# Side-chain swaps in an antibody Fv against an XRE family regulator

The target is an XRE family transcriptional regulator from Bradyrhizobium canariense, or possibly one domain of it. Its site is largely helical and mixes hydrophobic with charged side chains.

Target sequence: MMSTKKKLPANRLPNADEYQLKAALIVQLKRLMAEREVTQTEAAKLVGVKQPKISKLLQGQFKLVSVEKLLRMLAAFDQDVEIKIKPHRKRGEGGRITFIRA

Starting Fv: VH: EVQLVQSGAEVKKPGESLKISCKGSGYTFTSYGIGWVRQMPGKGLEWMGIIDPADSDTRYSPSFQGQVTISADKSISTAYLQWSSLKASDTAMYYCARWNHLIDAFDFWGQGTLVTVSS VL: DIVMTQSPDSLAVSLGERATINCKSSQSLFNSTFFVNLVAWYQQKPGQPPKLLIYWASYRFSGVPDRFSGSGSGTDFTLTISSLQAEDVAVYYCQQSYELPFTFGQGTKVEIK

The predicted pose of the binder on its target:
Amino acid sequence: MMSTKKKLPANRLPNADEYQLKAALIVQLKRLMAEREVTQTEAAKLVGVKQPKISKLLQGQFKLVSVEKLLRMLAAFDQDVEIKIKPHRKRGEGGRITFIRA
Amino acid sequence: EVQLVQSGAEVKKPGESLKISCKGSGYTFTSYGIGWVRQMPGKGLEWMGIIDPADSDTRYSPSFQGQVTISADKSISTAYLQWSSLKASDTAMYYCARWNHLIDAFDFWGQGTLVTVSS
Amino acid sequence: DIVMTQSPDSLAVSLGERATINCKSSQSLFNSTFFVNLVAWYQQKPGQPPKLLIYWASYRFSGVPDRFSGSGSGTDFTLTISSLQAEDVAVYYCQQSYELPFTFGQGTKVEIK
Repeated sequence: MMSTKKKLPANRLPNADEYQLKAALIVQLKRLMAEREVTQTEAAKLVGVKQPKISKLLQGQFKLVSVEKLLRMLAAFDQDVEIKIKPHRKRGEGGRITFIRA
Repeated sequence: EVQLVQSGAEVKKPGESLKISCKGSGYTFTSYGIGWVRQMPGKGLEWMGIIDPADSDTRYSPSFQGQVTISADKSISTAYLQWSSLKASDTAMYYCARWNHLIDAFDFWGQGTLVTVSS
Repeated sequence: DIVMTQSPDSLAVSLGERATINCKSSQSLFNSTFFVNLVAWYQQKPGQPPKLLIYWASYRFSGVPDRFSGSGSGTDFTLTISSLQAEDVAVYYCQQSYELPFTFGQGTKVEIK
């Protein structure tokens, strides 16, 4: 008799949370650039990338940039990033990754 | 300090031409758009159009297309709004405002230029 | 064109009390690339040019007192002044930047009762 494996519980799509997190981090970058009167050329120098890469991020082309890279860009703008992990309310559903604006 | 300084008030007759100016200072002029906003006496704000001074890409509200010309001279950090033939209905306050595409808002505004057109 | 409709047209509030201004758009202003709503709020005091208060529906611009807050999503947006001060007497405008032509609400005049 072949055993039947149970299908894993359905969860939210992981890429949706990641995309939304990246968008939120870029929103913070856009806000900081505006607040400090920083041009795209200046921002690129500050975070250590070429200016066209900054331009693409600001236009919404950010699927390939890592969350780590975005966090390092925010740190270059003198931002502290804190990560809080708490239990998800319902076991077995999988957790959520969300951005909370301070 | 970011500033937008507009040219002084104007009193004109119908049919006359006019060109008013908006000079930006304290920032990289070609990194931001300049929009023009009309406010008729006792009325609200109306977006007229916007220019990107870097390449002179210019967009007009349909209500103002063909009625005015928006231009810029980036070598002197100045934007312009002009009429070839003023009407009495052009009597209004005209603001320039800096468009910040990073935050999708007009973040700094000029003092305004009052244009009065009367017979 | 996107129509921005404010309510009320005018509002009288006692010093220190809450003022609430509503703005409704004729279509959703939600940007699905950055997950922000493309609404700004401006304050225009008598005899002065407009001044930016709020962008992306809820982000306070630099130098704006924290008694000003914005909220809402989609088509329904709110500007709140949590404790009205004498210097807050002005006309307030919402504005959409979702598409050209940019459009403003008709304004809400705030006065002290």

All structures and outcomes here are computed, not measured. Binder residues carry H: (heavy) or L: (light), target residues have no prefix, and numbering is sequential along each chain.

Initially, L:Phe34 lies against a patch around Ile26, Val27 and Phe62, H:Leu102 covers Met33, Ala34 and Leu58, and H:Arg98 pairs with Glu37.

## 1. H:Ile103 and L:Ser58

When it comes to H:Ile103 to Thr with L:Ser58 to Pro, predicted binding gets worse. Threonine only grazes Ala34, where isoleucine packs, and proline loses serine's hydrogen bond to Arg101. The backbone hydrogen bond from H:Leu102 to Lys30 also disappears. Either swap could be responsible.

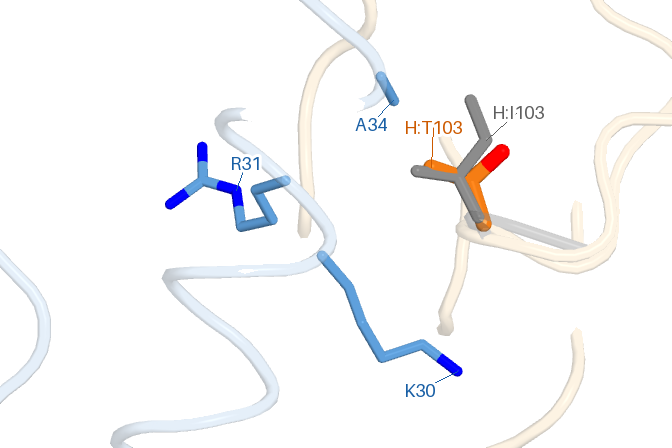
H:Ile103 to Thr beside Lys30, Arg31 and Ala34, with the old side chain gray, the new orange and target residues blue. Only one of the repeated predictions is pictured each time, with dashes for its possible hydrogen bonds; the description keeps to bonds found in a majority of the models.

## 2. L:Trp56 and L:Ser58

In the mutant with L:Trp56 to Gln and L:Ser58 to Trp, modelled recognition is poorer. Glutamine gives up the indole's packing against Val27 and Lys30, while the new tryptophan rests on Arg101 without serine's hydrogen bond. The added bulk apparently does not compensate.

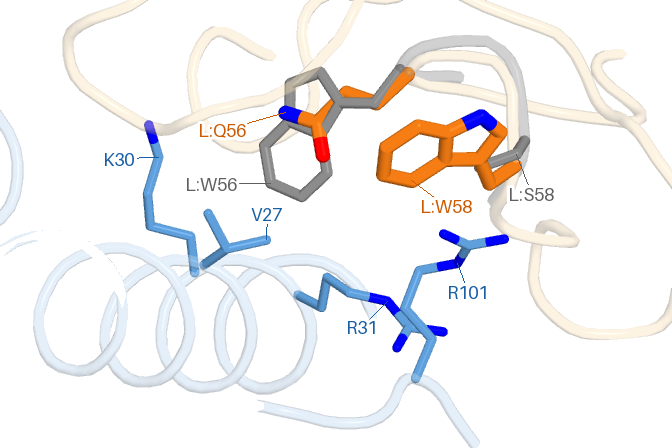
L:Trp56 to Gln and L:Ser58 to Trp, with Val27, Lys30 and Arg101.

## 3. H:Tyr27 and H:Asn100

The model says H:Tyr27 to Val with H:Asn100 to Gly leaves the interface about as strong. The original residues merely brush Glu37 and Ala34 respectively, which may explain the tolerance. The starting design remains the current lead.

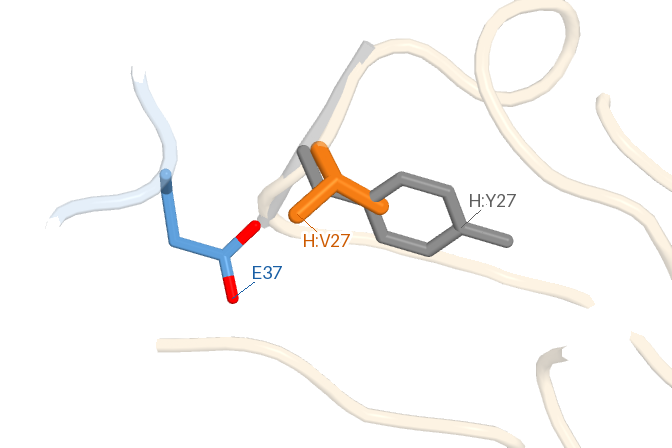
H:Tyr27 to Val, with Glu37.

## 4. H:Tyr32, H:Leu102 and L:Tyr55

If tested together, H:Tyr32 to Ile, H:Leu102 to Tyr and L:Tyr55 to Val are expected to trail the current lead. H:Tyr102 gains a hydrogen bond to Gln40 but stops packing against Ala34. H:Ile32 cannot keep tyrosine's hydrogen bond to Glu37, and L:Val55 loses a faint contact with Arg31.

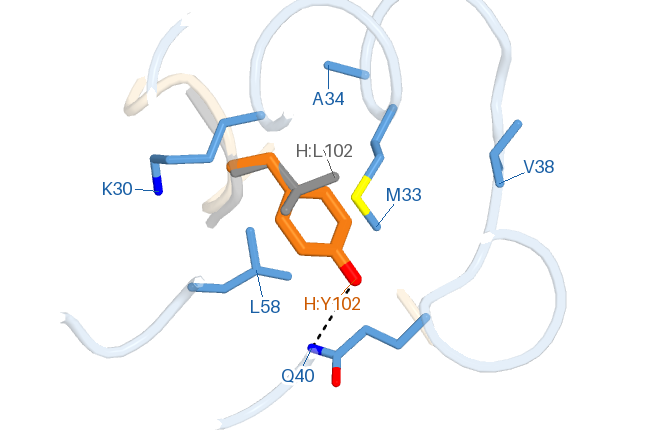
H:Leu102 to Tyr among Lys30, Met33, Ala34, Gln40 and Leu58.

## 5. L:Ser58 and L:Ser97

With L:Ser58 to Asp and L:Ser97 to Thr, computed affinity improves, and both swaps are carried forward. Where serine offers Arg101 a hydrogen bond, aspartate makes a salt bridge and a backbone hydrogen bond, and neighbouring L:Tyr59 gains a hydrogen bond to Gln28. Position L:97 has no lasting target contact, so charge pairing is the likelier cause.

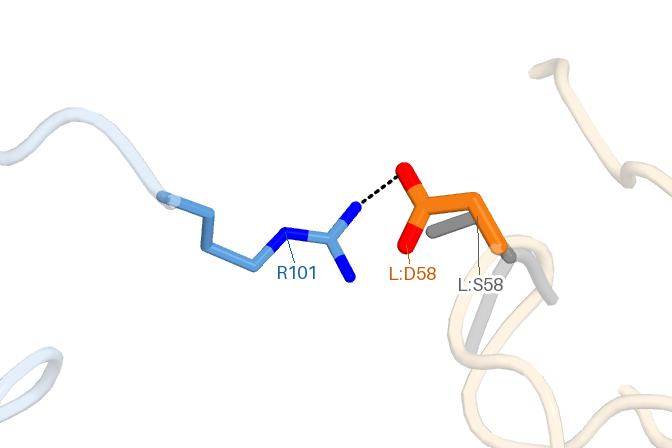
L:Ser58 to Asp, with Arg101.

## 6. H:Asn100 and H:Leu102

The binder is altered by H:Asn100 to Asp and H:Leu102 to Tyr, and its predicted grip loosens. Position H:100 stays marginal. Tyrosine reaches Gln40 and hydrogen-bonds to the Val38 backbone, but H:Ile103 loses its packing against Ala34. The larger ring may disturb this part of CDR-H3.

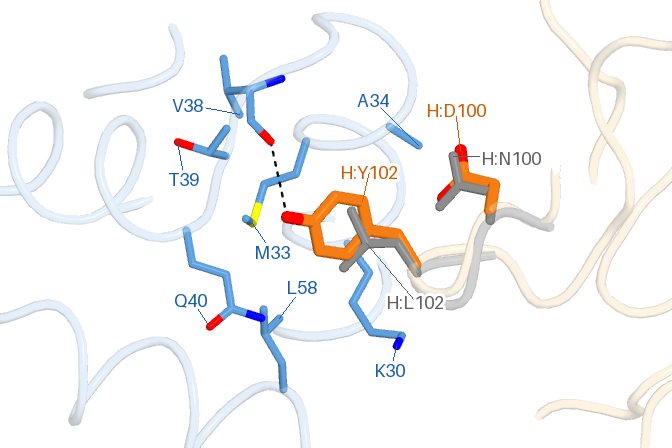
H:Leu102 to Tyr and H:Asn100 to Asp, with Met33, Ala34, Val38 and Gln40.

## 7. H:Arg98 and L:Thr33

As for H:Arg98 to Asn with L:Thr33 to Tyr, predicted binding gets much worse. Short, neutral asparagine loses the salt bridge to Glu37, and the H:Tyr32 hydrogen bond to that glutamate goes too. Position L:33 only skims the target before and after, which points to the arginine as the main loss.

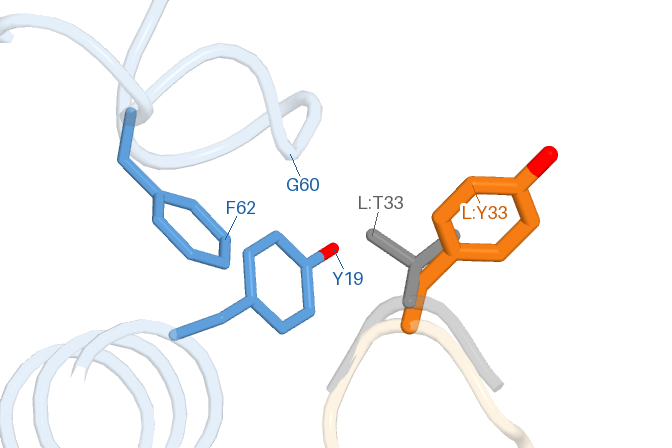
L:Thr33 to Tyr, with Tyr19, Gly60 and Phe62.

## 8. H:Phe106 and L:Glu99

In the mutant with H:Phe106 to Tyr and L:Glu99 to Gln, modelled recognition is better, and it becomes the current lead. Neither position steadily touches the target before or after, so the contacts do not explain the gain.

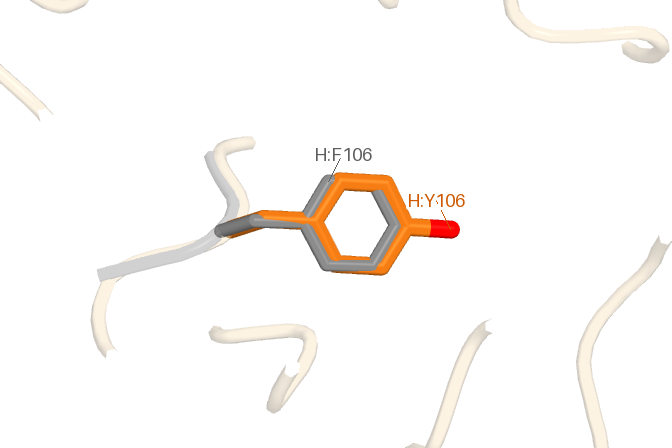
H:Phe106 to Tyr, with no target residue near enough to draw.

## 9. L:Phe35 and L:Val36

The model finds that L:Phe35 to Ile with L:Val36 to Ile leaves the interface intact. Position L:35 still covers Tyr19, Gln20 and Ala23, and L:36 still meets Val27, suggesting that hydrophobic character matters more here than exact shape. The current lead is unchanged.

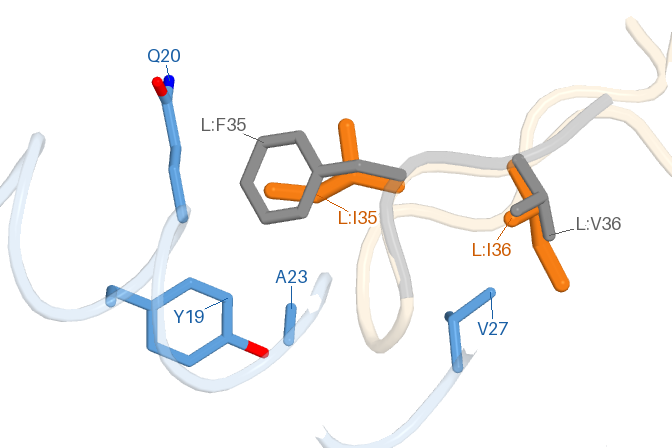
L:Phe35 to Ile and L:Val36 to Ile, with Tyr19, Gln20, Ala23 and Val27.

## 10. H:Arg98, L:Thr33 and L:Tyr55

If tested, H:Arg98 to His, L:Thr33 to Leu and L:Tyr55 to Trp are expected to fall far behind the current lead. No reliable binding geometry emerges, so the new contacts are unknown. Plausibly, histidine cannot sustain the Glu37 salt bridge, or tryptophan forfeits the hydrogen bond that L:Tyr55 now makes to Glu35.

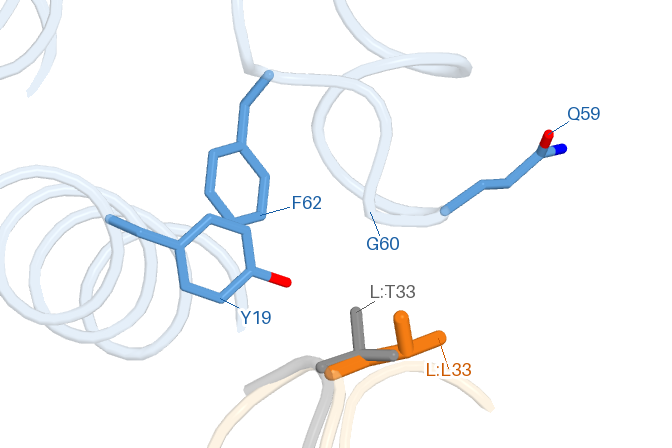
L:Thr33 to Leu, with Tyr19, Gln59, Gly60 and Phe62.

## 11. H:Leu102 and L:Asp58

With H:Leu102 to Phe and L:Asp58 to Glu, computed affinity declines sharply. Phenylalanine keeps leucine's contacts and adds Gln40, while glutamate keeps the Arg101 salt bridge but loses the backbone hydrogen bond. The binder shifts, breaking the contacts of H:Tyr32 with Glu37, L:Val36 with Val27 and L:Tyr59 with Gln28. One or both side chains may be too large.

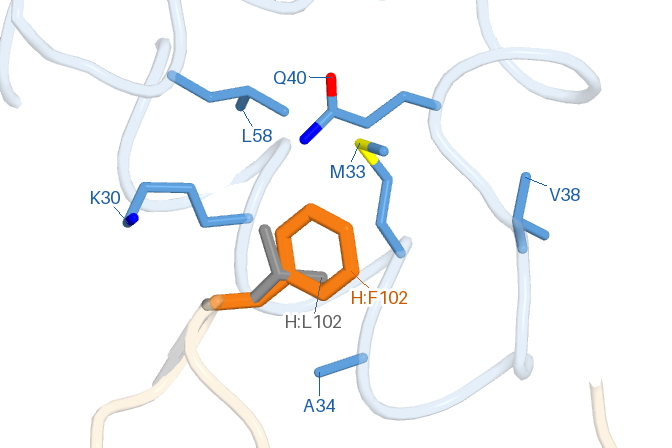
H:Leu102 to Phe among Lys30, Met33, Ala34, Gln40 and Leu58.

## 12. H:Asp52, H:Asp107 and L:Phe35

The binder receives H:Asp52 to Asn, H:Asp107 to Asn and L:Phe35 to Ile. Its predicted grip tightens, and all three are kept. H:Asp107 lies near Glu37, so a neutral amide probably relieves repulsion, although the H:Tyr32 hydrogen bond to Glu37 is lost. H:Leu102 gains packing against Lys30, L:Ile35 preserves phenylalanine's contacts, and H:52 stays off the interface.

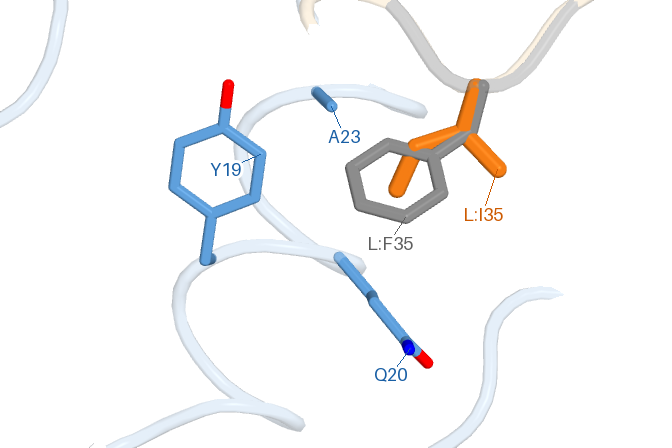
L:Phe35 to Ile, with Tyr19, Gln20 and Ala23.

## 13. H:Trp99 and H:Asn100

When it comes to H:Trp99 to Phe with H:Asn100 to Ser, predicted binding stays about where it is. Before and after, H:99 has no stable target contact and H:100 just grazes Ala34. Neither swap is kept.

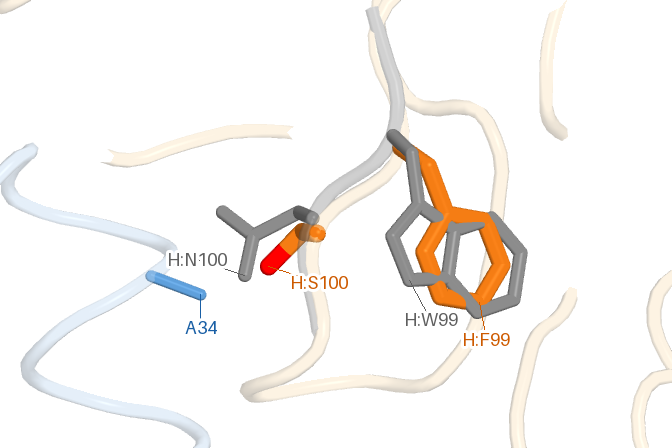
H:Asn100 to Ser and H:Trp99 to Phe, with Ala34.

## 14. L:Phe34 and L:Phe61

In the mutant with L:Phe34 to Asp and L:Phe61 to Val, modelled recognition is far poorer. Aspartate forms a salt bridge with Lys30 but abandons the ring's broad packing across Ile26, Val27, Gln59, Gly60 and Phe62. Valine loses contact with Glu35. A charge pair seems a poor substitute for burying this largely nonpolar patch.

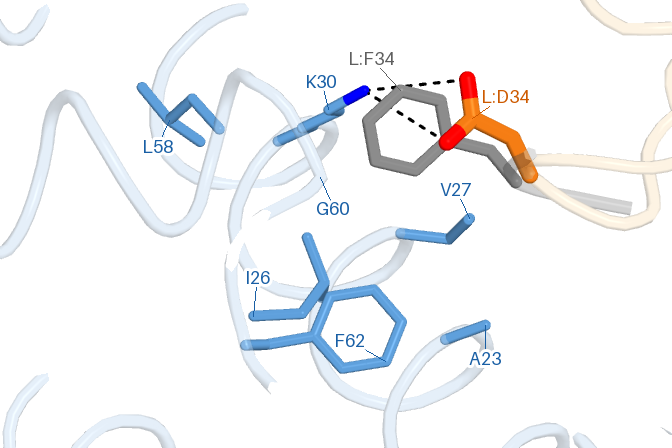
L:Phe34 to Asp among Ile26, Val27, Lys30, Gly60 and Phe62.

## 15. L:Ser32 and L:Ile35

According to the model, L:Ser32 to Arg with L:Ile35 to Leu leaves the interface about as strong. Arginine, like serine, hardly reaches Tyr19, and leucine covers the same residues as isoleucine. The current lead stands.

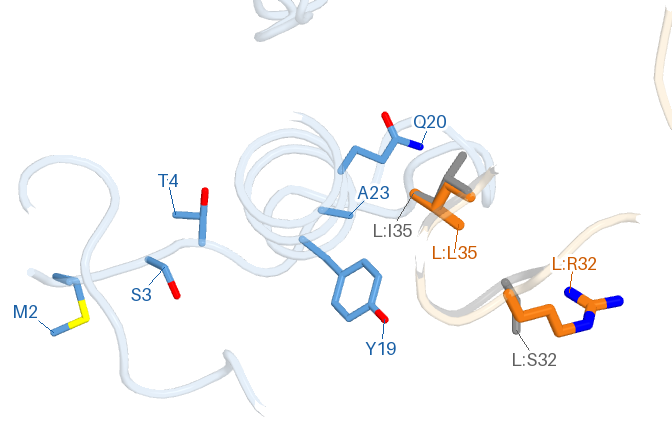
L:Ile35 to Leu and L:Ser32 to Arg, with Tyr19, Gln20 and Ala23.

## 16. H:Ile103 and L:Tyr59

If tested, H:Ile103 to Asp with L:Tyr59 to Glu is expected to come out far behind the current lead. The mutant cannot be placed on the target with confidence. Isoleucine sits against Ala34, and tyrosine spans Val27, Arg31 and Arg101 while bonding to Gln28, so the carboxylates probably remove needed packing.

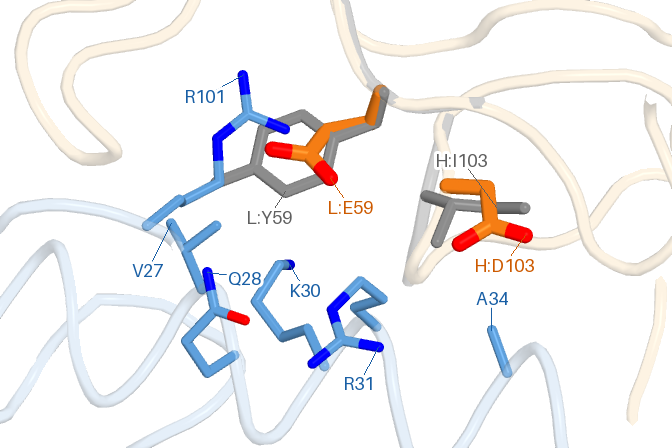
L:Tyr59 to Glu and H:Ile103 to Asp laid onto the earlier design's pose, with Val27, Gln28, Arg31, Ala34 and Arg101.

## The resulting design and the target's preferences

The best design is mutant 12, with a confidently modelled interface and far better predicted binding than the start. It combines the swaps of mutants 5, 8 and 12.

Final Fv: VH: EVQLVQSGAEVKKPGESLKISCKGSGYTFTSYGIGWVRQMPGKGLEWMGIINPADSDTRYSPSFQGQVTISADKSISTAYLQWSSLKASDTAMYYCARWNHLIDAYNFWGQGTLVTVSS VL: DIVMTQSPDSLAVSLGERATINCKSSQSLFNSTFIVNLVAWYQQKPGQPPKLLIYWADYRFSGVPDRFSGSGSGTDFTLTISSLQAEDVAVYYCQQTYQLPFTFGQGTKVEIK

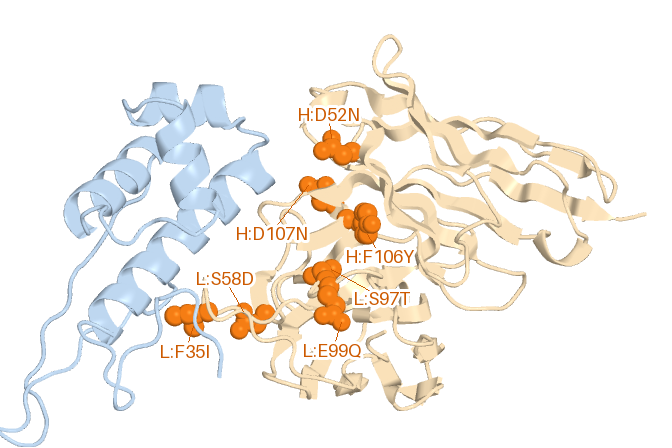
The final complex, with the target pale blue, the binder pale orange and side chains that differ from the start as orange spheres.

Because no swap is tested alone, individual roles are inferences. The predictions favor aromatic packing around Val27 from L:Phe34, L:Trp56 and L:Tyr59, and aliphatic packing around Ala34 from H:Leu102 and H:Ile103. They also favor matched charges: arginine at H:98 for Glu37, neutral asparagine nearby at H:107, and aspartate at L:58 for Arg101. Position L:35 accepts Phe, Ile or Leu.

They argue against aromatic rings at H:102, even when these add contacts, against replacing H:Arg98, and against polar or acidic side chains at L:34, L:56, L:59 or H:103.